Fitting a minibinder to a manganese transport regulator

A tyrosine stood out on one helix of our target, a large aromatic ring at a site crowded with arginines. That target was a manganese transport regulator from Chloroflexota, or possibly one domain of it. Every structure here was computed, and every verdict on binding was a prediction from a modelled interface, never a measurement.

The target sequence was: MLLKEVLLQSLEDKRVTLGKLGEQLGVSPPAVSRRVQRLVRRGYLERDGACGLRLTDAGLRIALYALRKQEIFEAYLVREFDYRWDEVRPAAAGALRMDDALIERMYAQIGRPLRCPHGLPIPARDGRFQLPQAVPLSEWPSDQPAVVSYVLSSNGEMLRYLAELELMPGVYLASVTRIPFGDSIKVQIERDRSTREHVVGAALARIVFVEAAPVPKARPH

The starting binder, 90 residues long, was: MSAAMERLMRRIRNIAGDYVLTGDEDYERRLRRILEELDEDSARELRRRVREDIDDLERDGDEGIPPLLIFWRRLRRIINERLDEIRRRR

Computed backbone of the complex, before any changes:
């Protein structure tokens, strides 16, 4: 769905263009151009400068509806059928054709999680949709600990590799250090009484978003 | 298209988005109130625009999600009912 893809690409802090939409949707440039033209005429998209696109208020509501159904079905498949987060997007391709009542029953059955398997918020039924305050791992400015918030994935191979590096939503990063003479980042992960180190290349570090880790309140004794 | 018709279409599209997102069936009352404010020529123009939107949504399968098509088809029915009502009073 094109409106949903415009929403998702708008989260990347870059202009949404016909070229990027066509690449992600696997659609030829003429075909994506015709779809966009119809959506602009119908008032669900508007042009933003020479090459940019933006959702209208009505387009945003339709995109949020679509994103909610997709994310719920992905979360359901991961939790109930053991799908990996790297393979679930193609498996959930039919979500928009599913009955709304069925999707909402699936959501209830898995406990109404607030985030999808990739860490993005699941839009509320009233349209509330707010990203956590997170920055790309590539821009993390200190040696302070961090937690993985969400991943803006564009392909399953990157997601699979991130899982091998244990860079999935909720993972605590004890330290983040820039490696000299390159754009690579070294992370220390503390989990299950062990510490592991991984080197993360620039491409992956730009799509992994992190937040400051909460500092536990220690009780003095 | 006049500025007034553009504002009307934007208003209706926002009602459509609210219905799609929430499923609240109260939108039909709001649409009927809007139609009571239109003269016959404006109602015929609105009907033409609505028919074009339905045709586009039916052509674009993936973007023609069921609640959106339901909304626009119901609006077309209400417009036809209003135009019939106007014609009977002549």
């Amino acid at each position: 769905m094109l409106l949903k893809e415009v929403l998702l690409q708008s989260l990347e802090d870059k202009r949404v263009t016909l070229g990027k939409l066509g690449e992600q949707l696997g659609v030829s440039p003429p075909a994506v151009s015709r779809r966009v033209q119809r959506l602009v005429r119908r008032g669900y998209l508007e042009r933003d400068g020479a090459c940019g696109l933006r959702l209208t208020d009505a387009g945003l509501r339709i995109a949020l509806y679509a994103l909610r159904k997709q994310e719920i079905f992905e979360a359901y498949l991961v939790r109930e059928f053991d799908y990996r987060w790297d393979e679930v997007r193609p498996a959930a391709a039919g979500a928009l054709r599913m009955d709304d009542a069925l999707i909402e029953r699936m959501y209830a059955q898995i406990g109404r999680p607030l985030r999808c398997p990739h860490g993005l918020p699941i839009p509320a039924r009233d349209g509330r949709f707010q990203l956590p305050q997170a920055v790309p791992l590539s821009e993390w400015p200190s040696d302070q600990p961090a937690v993985v918030s969400y991943v803006l994935s564009s392909n399953g191979e990157m997601l699979r590799y991130l899982a091998e590096l244990e860079l999935m939503p909720g993972v605590y990063l004890a330290s983040v250090t820039r490696i000299p003479f390159g754009d690579s980042i070294k992370v220390q992960i503390e989990r299950d009484r062990s510490t592991r180190e991984h080197v993360v290349g620039a491409a992956l570090a730009r799509i992994v978003f992190v937040e400051a880790a909460p500092v536990p309140k220690a009780r003095p004794h | 298209m006049s500025a007034a018709m553009e504002r009307l279409m934007r208003r209706i599209r926002n009602i459509a988005g609210d219905y799609v997102l929430t499923g609240d069936e109260d939108y039909e009352r709001r649409l009927r109130r809007i139609l009571e404010e239109l003269d016959e020529d404006s109602a015929r123009e609105l009907r033409r625009r609505v028919r074009e939107d339905i045709d586009d949504l039916e052509r674009d399968g993936d973007e023609g999600i069921p609640p959106l098509l339901i909304f626009w088809r119901r609006l077309r029915r209400i417009i036809n009912e209003r135009l019939d009502e106007i014609r009977r009073r002549r």

That tyrosine was the target's Tyr65. Each mutant was built on the best binder so far, the working design, and compared with it. Throughout, the residues changed are the binder's, and those they touch are the target's.

We began with tyrosine in place of Leu21 and glutamine in place of Thr22. The leucine had rested against Arg61, Leu64, Tyr65 and Gly127, while the threonine made a backbone hydrogen bond with Arg125. Owing to these changes, the predicted complex weakened. The tyrosine left Arg61 and hydrogen-bonded to the backbone of Ala124, but the glutamine only grazed Arg125, and that lost bond may have been the cost.

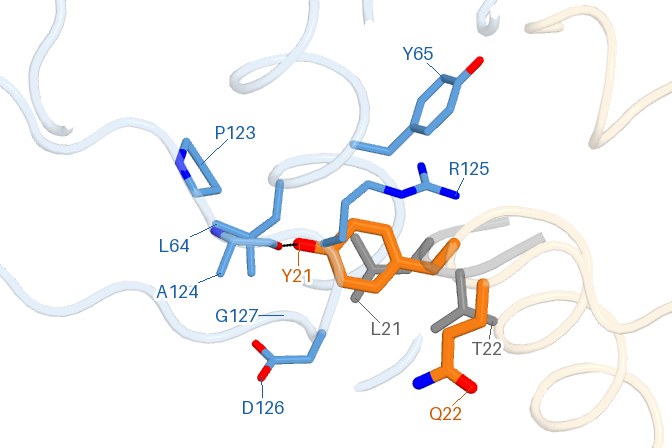
Tyrosine in place of Leu21 and glutamine in place of Thr22 near target Leu64, Tyr65 and Arg125, with old side chains gray, new ones orange and target residues blue. Each close-up shows one of several predicted models, with close polar atoms joined by dashes; the text goes by what most predictions agree on, which may be fewer bonds.

Next came glutamine in place of Gly17, which had just brushed Arg61, and valine in place of Pro67, which lay against Tyr65. Following these changes, the binder was expected to bind far less tightly. No reliable pose emerged. Perhaps position 17 lacked room for a side chain, or the proline had been shaping the start of helix 4.

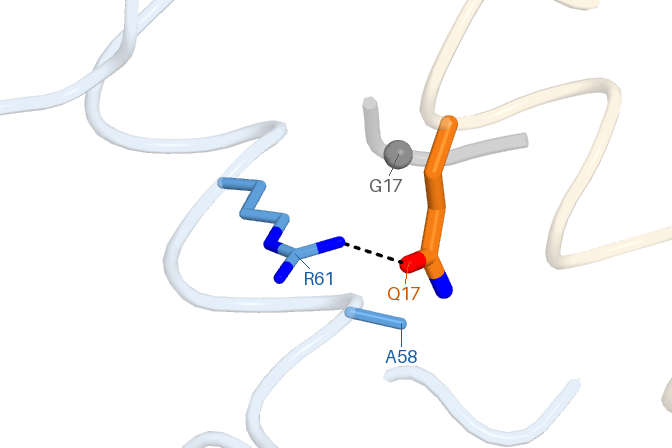
Glutamine in place of Gly17, with target Ala58 and Arg61.

The third mutant had phenylalanine in place of Arg13, isoleucine in place of Val20 and phenylalanine in place of Leu68. The arginine had lain along Arg42, Gly43 and Tyr44, hydrogen-bonding to the Arg42 backbone. Both other residues touched Ile62, and the valine also met Tyr65. Against the target, this made for a far worse binder in the prediction. Its placement was uncertain, and I suspect crowding around Ile62.

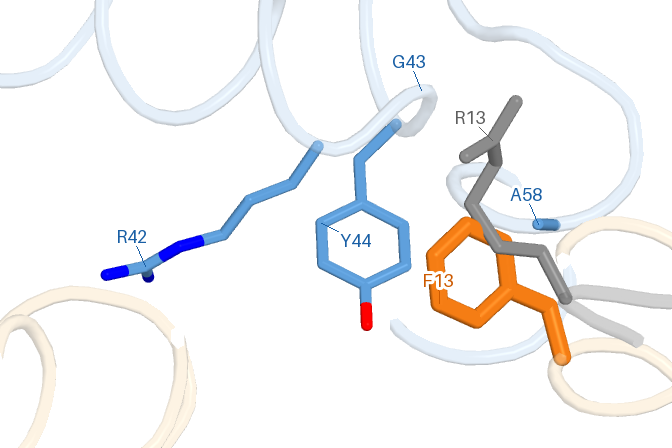
Phenylalanine in place of Arg13, with target Arg42, Gly43, Tyr44 and Ala58.

Then came tyrosine in place of Asn14, which skimmed Asp57, Ala58 and Arg61, and glutamate in place of Asp56, which leaned on Arg38 and formed a salt bridge with Arg41. Relative to the working design, the mutant was a poorer predicted binder. The tyrosine hydrogen-bonded to Arg61, and the glutamate paired with Arg41 and Arg42. However, the binder's Arg13 and Trp72 left Tyr44 and its Glu63 left Leu39, losses that may have outweighed the gains.

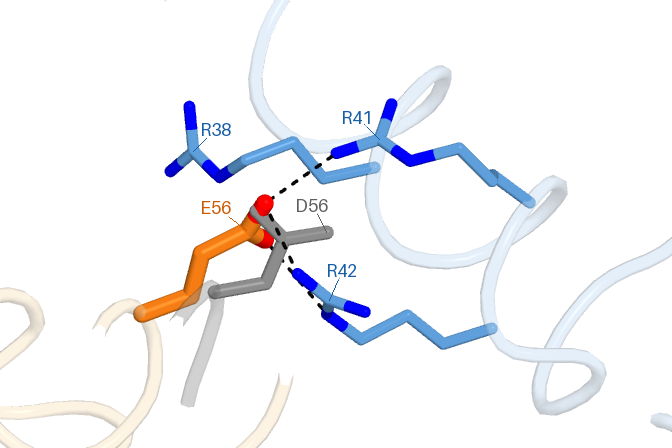
Glutamate in place of Asp56, with target Arg38, Arg41 and Arg42.

The fifth mutant carried glutamate in place of Arg44 and proline in place of Gly61, neither of which had touched the target steadily. Owing to this pair, the modelled complex strengthened, and the mutant became the working design. The new residues made no steady contact either, so contacts did not explain the gain. A stiffer loop, or less positive charge against an arginine-rich site, might have helped.

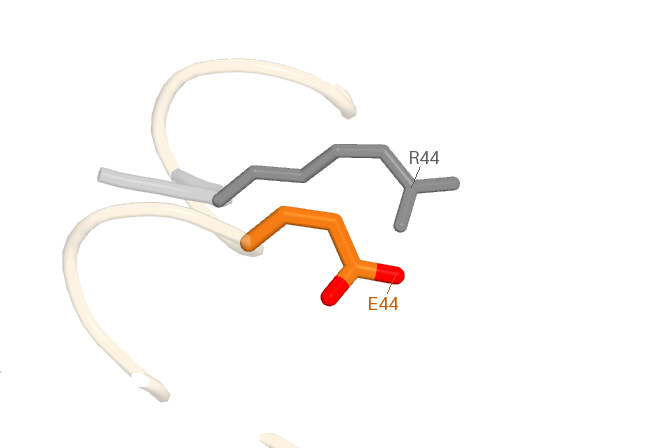
Glutamate in place of Arg44, with no target residue close enough to draw.

Next were glutamine in place of Arg13, glutamate in place of Ile65 and phenylalanine in place of Leu68. These positions had touched Arg42 and Gly43, Met1 and Tyr65, and Ile62, respectively. Following these changes, the binder was predicted to bind much less tightly. The model could not settle on a pose. Phenylalanine at 68 was again a suspect, as was putting a charge on a nonpolar patch.

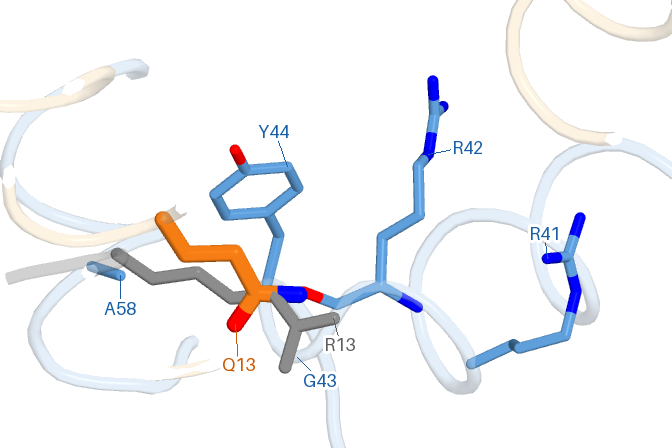
Glutamine in place of Arg13, with target Arg41, Arg42, Gly43 and Tyr44.

The seventh mutant put aspartate in place of Gly17 and glutamate in place of Asp18. The glycine had grazed Arg61, and Asp18 had formed a salt bridge with it. Against the target, the pair made for a much worse predicted binder, with no dependable pose. Both mutants that filled position 17 had now fared badly, suggesting a tight fit, although neither changed it alone.

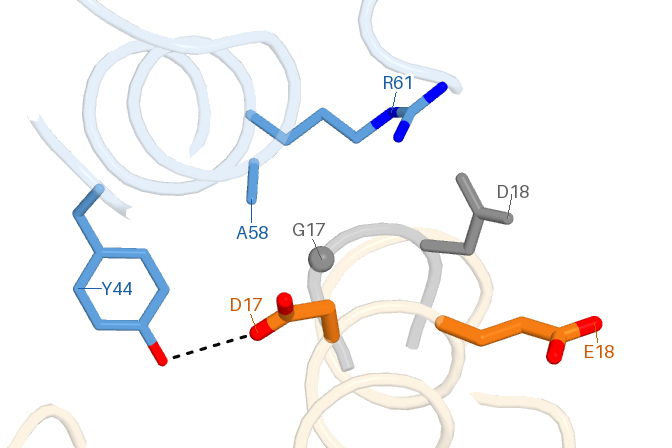
Aspartate in place of Gly17 and glutamate in place of Asp18, with target Tyr44, Ala58 and Arg61.

We returned to tyrosine in place of Leu21, now with tryptophan in place of Asp56. The leucine had occupied its patch beside Tyr65, and the aspartate had bridged Arg41 and Arg42. Relative to the working design, this was a roughly equivalent predicted binder, and it was not kept. The tyrosine retained the leucine's contacts and added Pro123 and Ala124, while the tryptophan covered Arg38, Leu39, Arg42 and Tyr44. Extra packing plausibly offset the lost salt bridges.

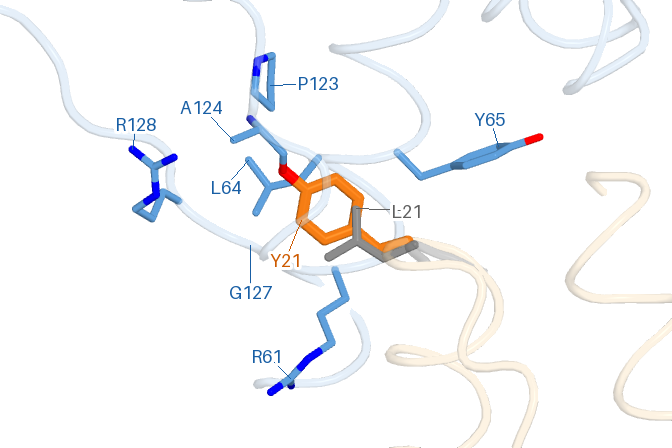
Tyrosine in place of Leu21, with target Arg61, Leu64, Tyr65, Pro123 and Ala124.

The ninth mutant had arginine in place of Gly23, which barely reached Arg125, and valine in place of Ile65, which touched Met1 and Tyr65. Owing to these changes, the predicted complex was neither much stronger nor much weaker, so the working design stayed. The arginine paired with Asp100, and the valine held Tyr65 but released Met1. A smaller nonpolar residue seemed tolerable there.

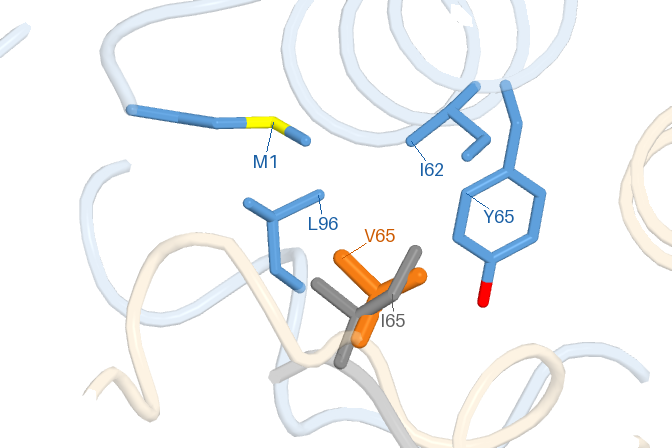
Valine in place of Ile65, with target Met1, Ile62, Tyr65 and Leu96.

Then came tyrosine in place of Asp56, tyrosine in place of Glu63 and serine in place of Trp72. The aspartate had bridged Arg41 and Arg42, the glutamate had touched Met1, Leu2 and Leu39, and the tryptophan had hydrogen-bonded to Tyr44. Following these changes, the binder was expected to bind less tightly. Tyr56 lay on Arg38 and Arg42 without salt bridges, Tyr63 only brushed Met1, and Ser72 held nothing steadily. Any of those losses could have mattered.

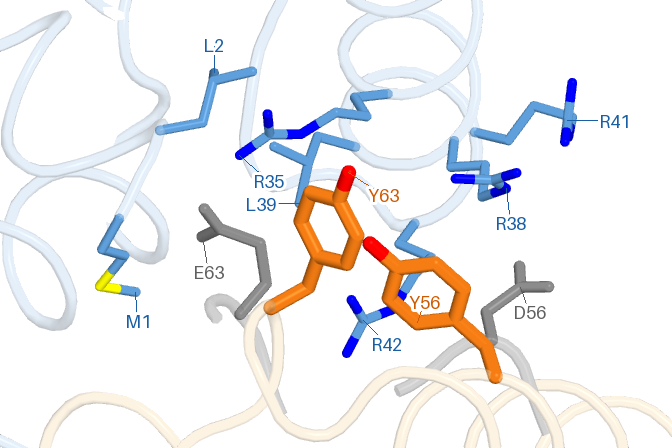
Tyrosine in place of Glu63 and of Asp56, with target Met1, Leu2, Arg38, Leu39 and Arg42.

The eleventh mutant had histidine in place of Asp60, a salt-bridge partner of Arg38, and aspartate in place of Arg77, which had no steady contact. Against the target, this made for a better predicted binder, and both changes were carried forward. The histidine rested on Arg38, and the binder's Glu63 took up the salt bridge. Asp77 stayed clear of the target, but may have improved the overall charge match.

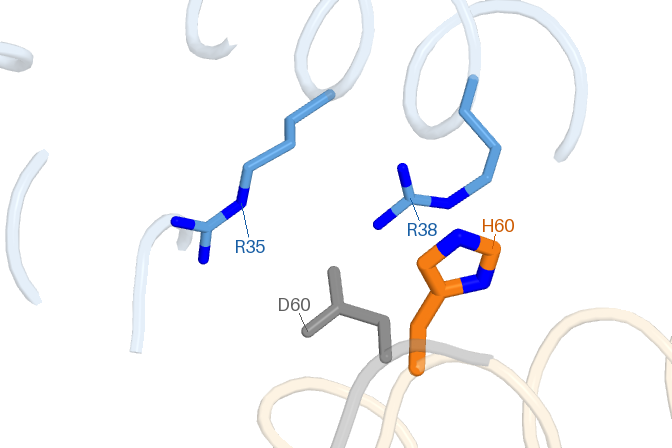
Histidine in place of Asp60, with target Arg35 and Arg38.

Next we had phenylalanine in place of Asp18 and isoleucine in place of Glu63. The former acid had paired with Arg61, the latter with Arg35 and Arg38. Relative to the working design, the mutant was a far poorer predicted binder. The phenylalanine scarcely met Arg61, and the isoleucine kept only a contact with Leu39. Stripping those arginines of their acidic partners was the likely cause.

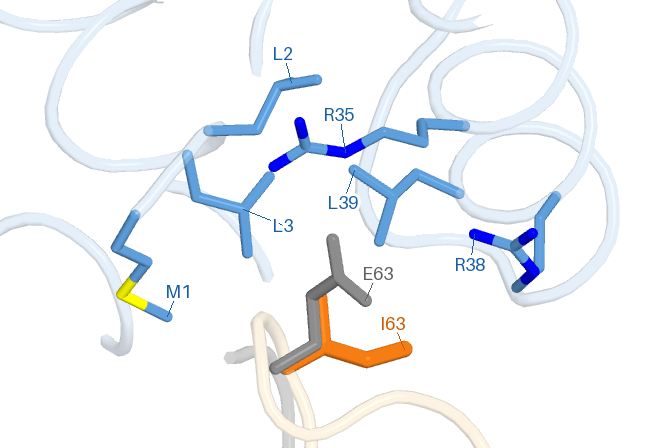
Isoleucine in place of Glu63, with target Arg35, Arg38 and Leu39.

The thirteenth mutant put tryptophan in place of Asp56, His60 and Glu63. All had engaged Arg38, and the glutamate also paired with Arg35. Owing to these changes, the modelled complex weakened. Trp56 covered Leu39, Arg42 and Tyr44, Trp63 met Met1 and Leu39, and Trp60 found no steady partner. Bulk apparently could not compensate for abandoning Arg35 and Arg38.

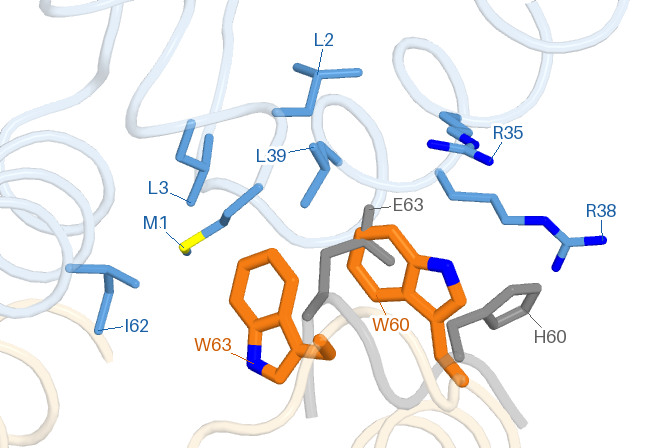
Tryptophan in place of Glu63 and of His60, with target Met1, Arg35, Arg38 and Leu39.

Then came isoleucine in place of Leu21 and lysine in place of Ile65. Both original residues had touched Tyr65, the leucine also reaching Arg61 and Arg125. Following these changes, the binder was predicted to bind less tightly. The new isoleucine lost both arginines, the lysine made no steady contact, and the binder's Glu63 lost its salt bridges. A positive charge probably sat poorly in this loop.

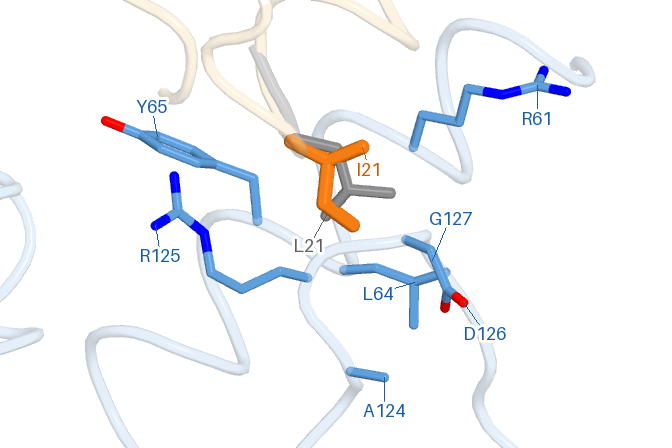
Isoleucine in place of Leu21, with target Arg61, Leu64, Tyr65 and Arg125.

The fifteenth mutant had alanine in place of Arg13, proline in place of Ile65 and tyrosine in place of Trp72. The arginine had lain along Arg42, Gly43 and Tyr44, the isoleucine had touched Met1 and Tyr65, and the tryptophan had hydrogen-bonded to Tyr44. Against the target, these made for a better predicted binder, and all were kept. The alanine still met Gly43 and Tyr44, and the proline nestled against Ile62, Tyr65 and Leu96. The tyrosine both hydrogen-bonded to Tyr44 and packed against it. Closer packing and less repulsion near Arg42 were plausible reasons, though no single change could take the credit.

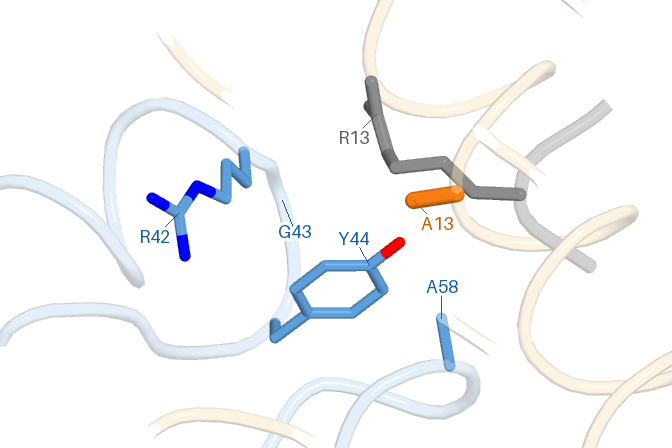
Alanine in place of Arg13, with target Arg42, Gly43, Tyr44 and Ala58.

That mutant was the best overall, with a confidently modelled interface and far stronger predicted binding than the start. It carried Ala13, Glu44, His60, Pro61, Pro65, Tyr72 and Asp77.

Its sequence was: MSAAMERLMRRIANIAGDYVLTGDEDYERRLRRILEELDEDSAEELRRRVREDIDDLERHPDEGPPPLLIFYRRLRDIINERLDEIRRRR

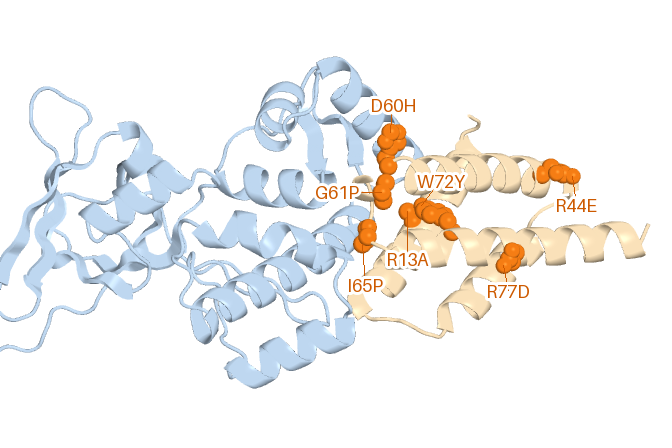
The whole final complex, with the target pale blue, the binder pale orange and side chains that differ from the start as orange spheres.

So what did this target want? The predictions favored compact nonpolar side chains around its Ile62 and Tyr65, supplied by the binder's Val20, Leu21, Pro65, Pro67 and Leu68. At the target's Tyr44, they favored a small residue at binder position 13 and a hydrogen-bonding aromatic at 72. They also favored acids facing the arginines: the binder's Asp18 for the target's Arg61, Asp62 and Glu63 for the Arg35 and Arg38 patch, and Glu52, Asp53 and Asp56 for the Arg41 and Arg42 patch.

They disfavored mutants with a side chain at binder position 17, phenylalanine at 68, either charge at 65, or no acid at 18 or 63. Since changes always came in groups, each of those preferences remained an inference.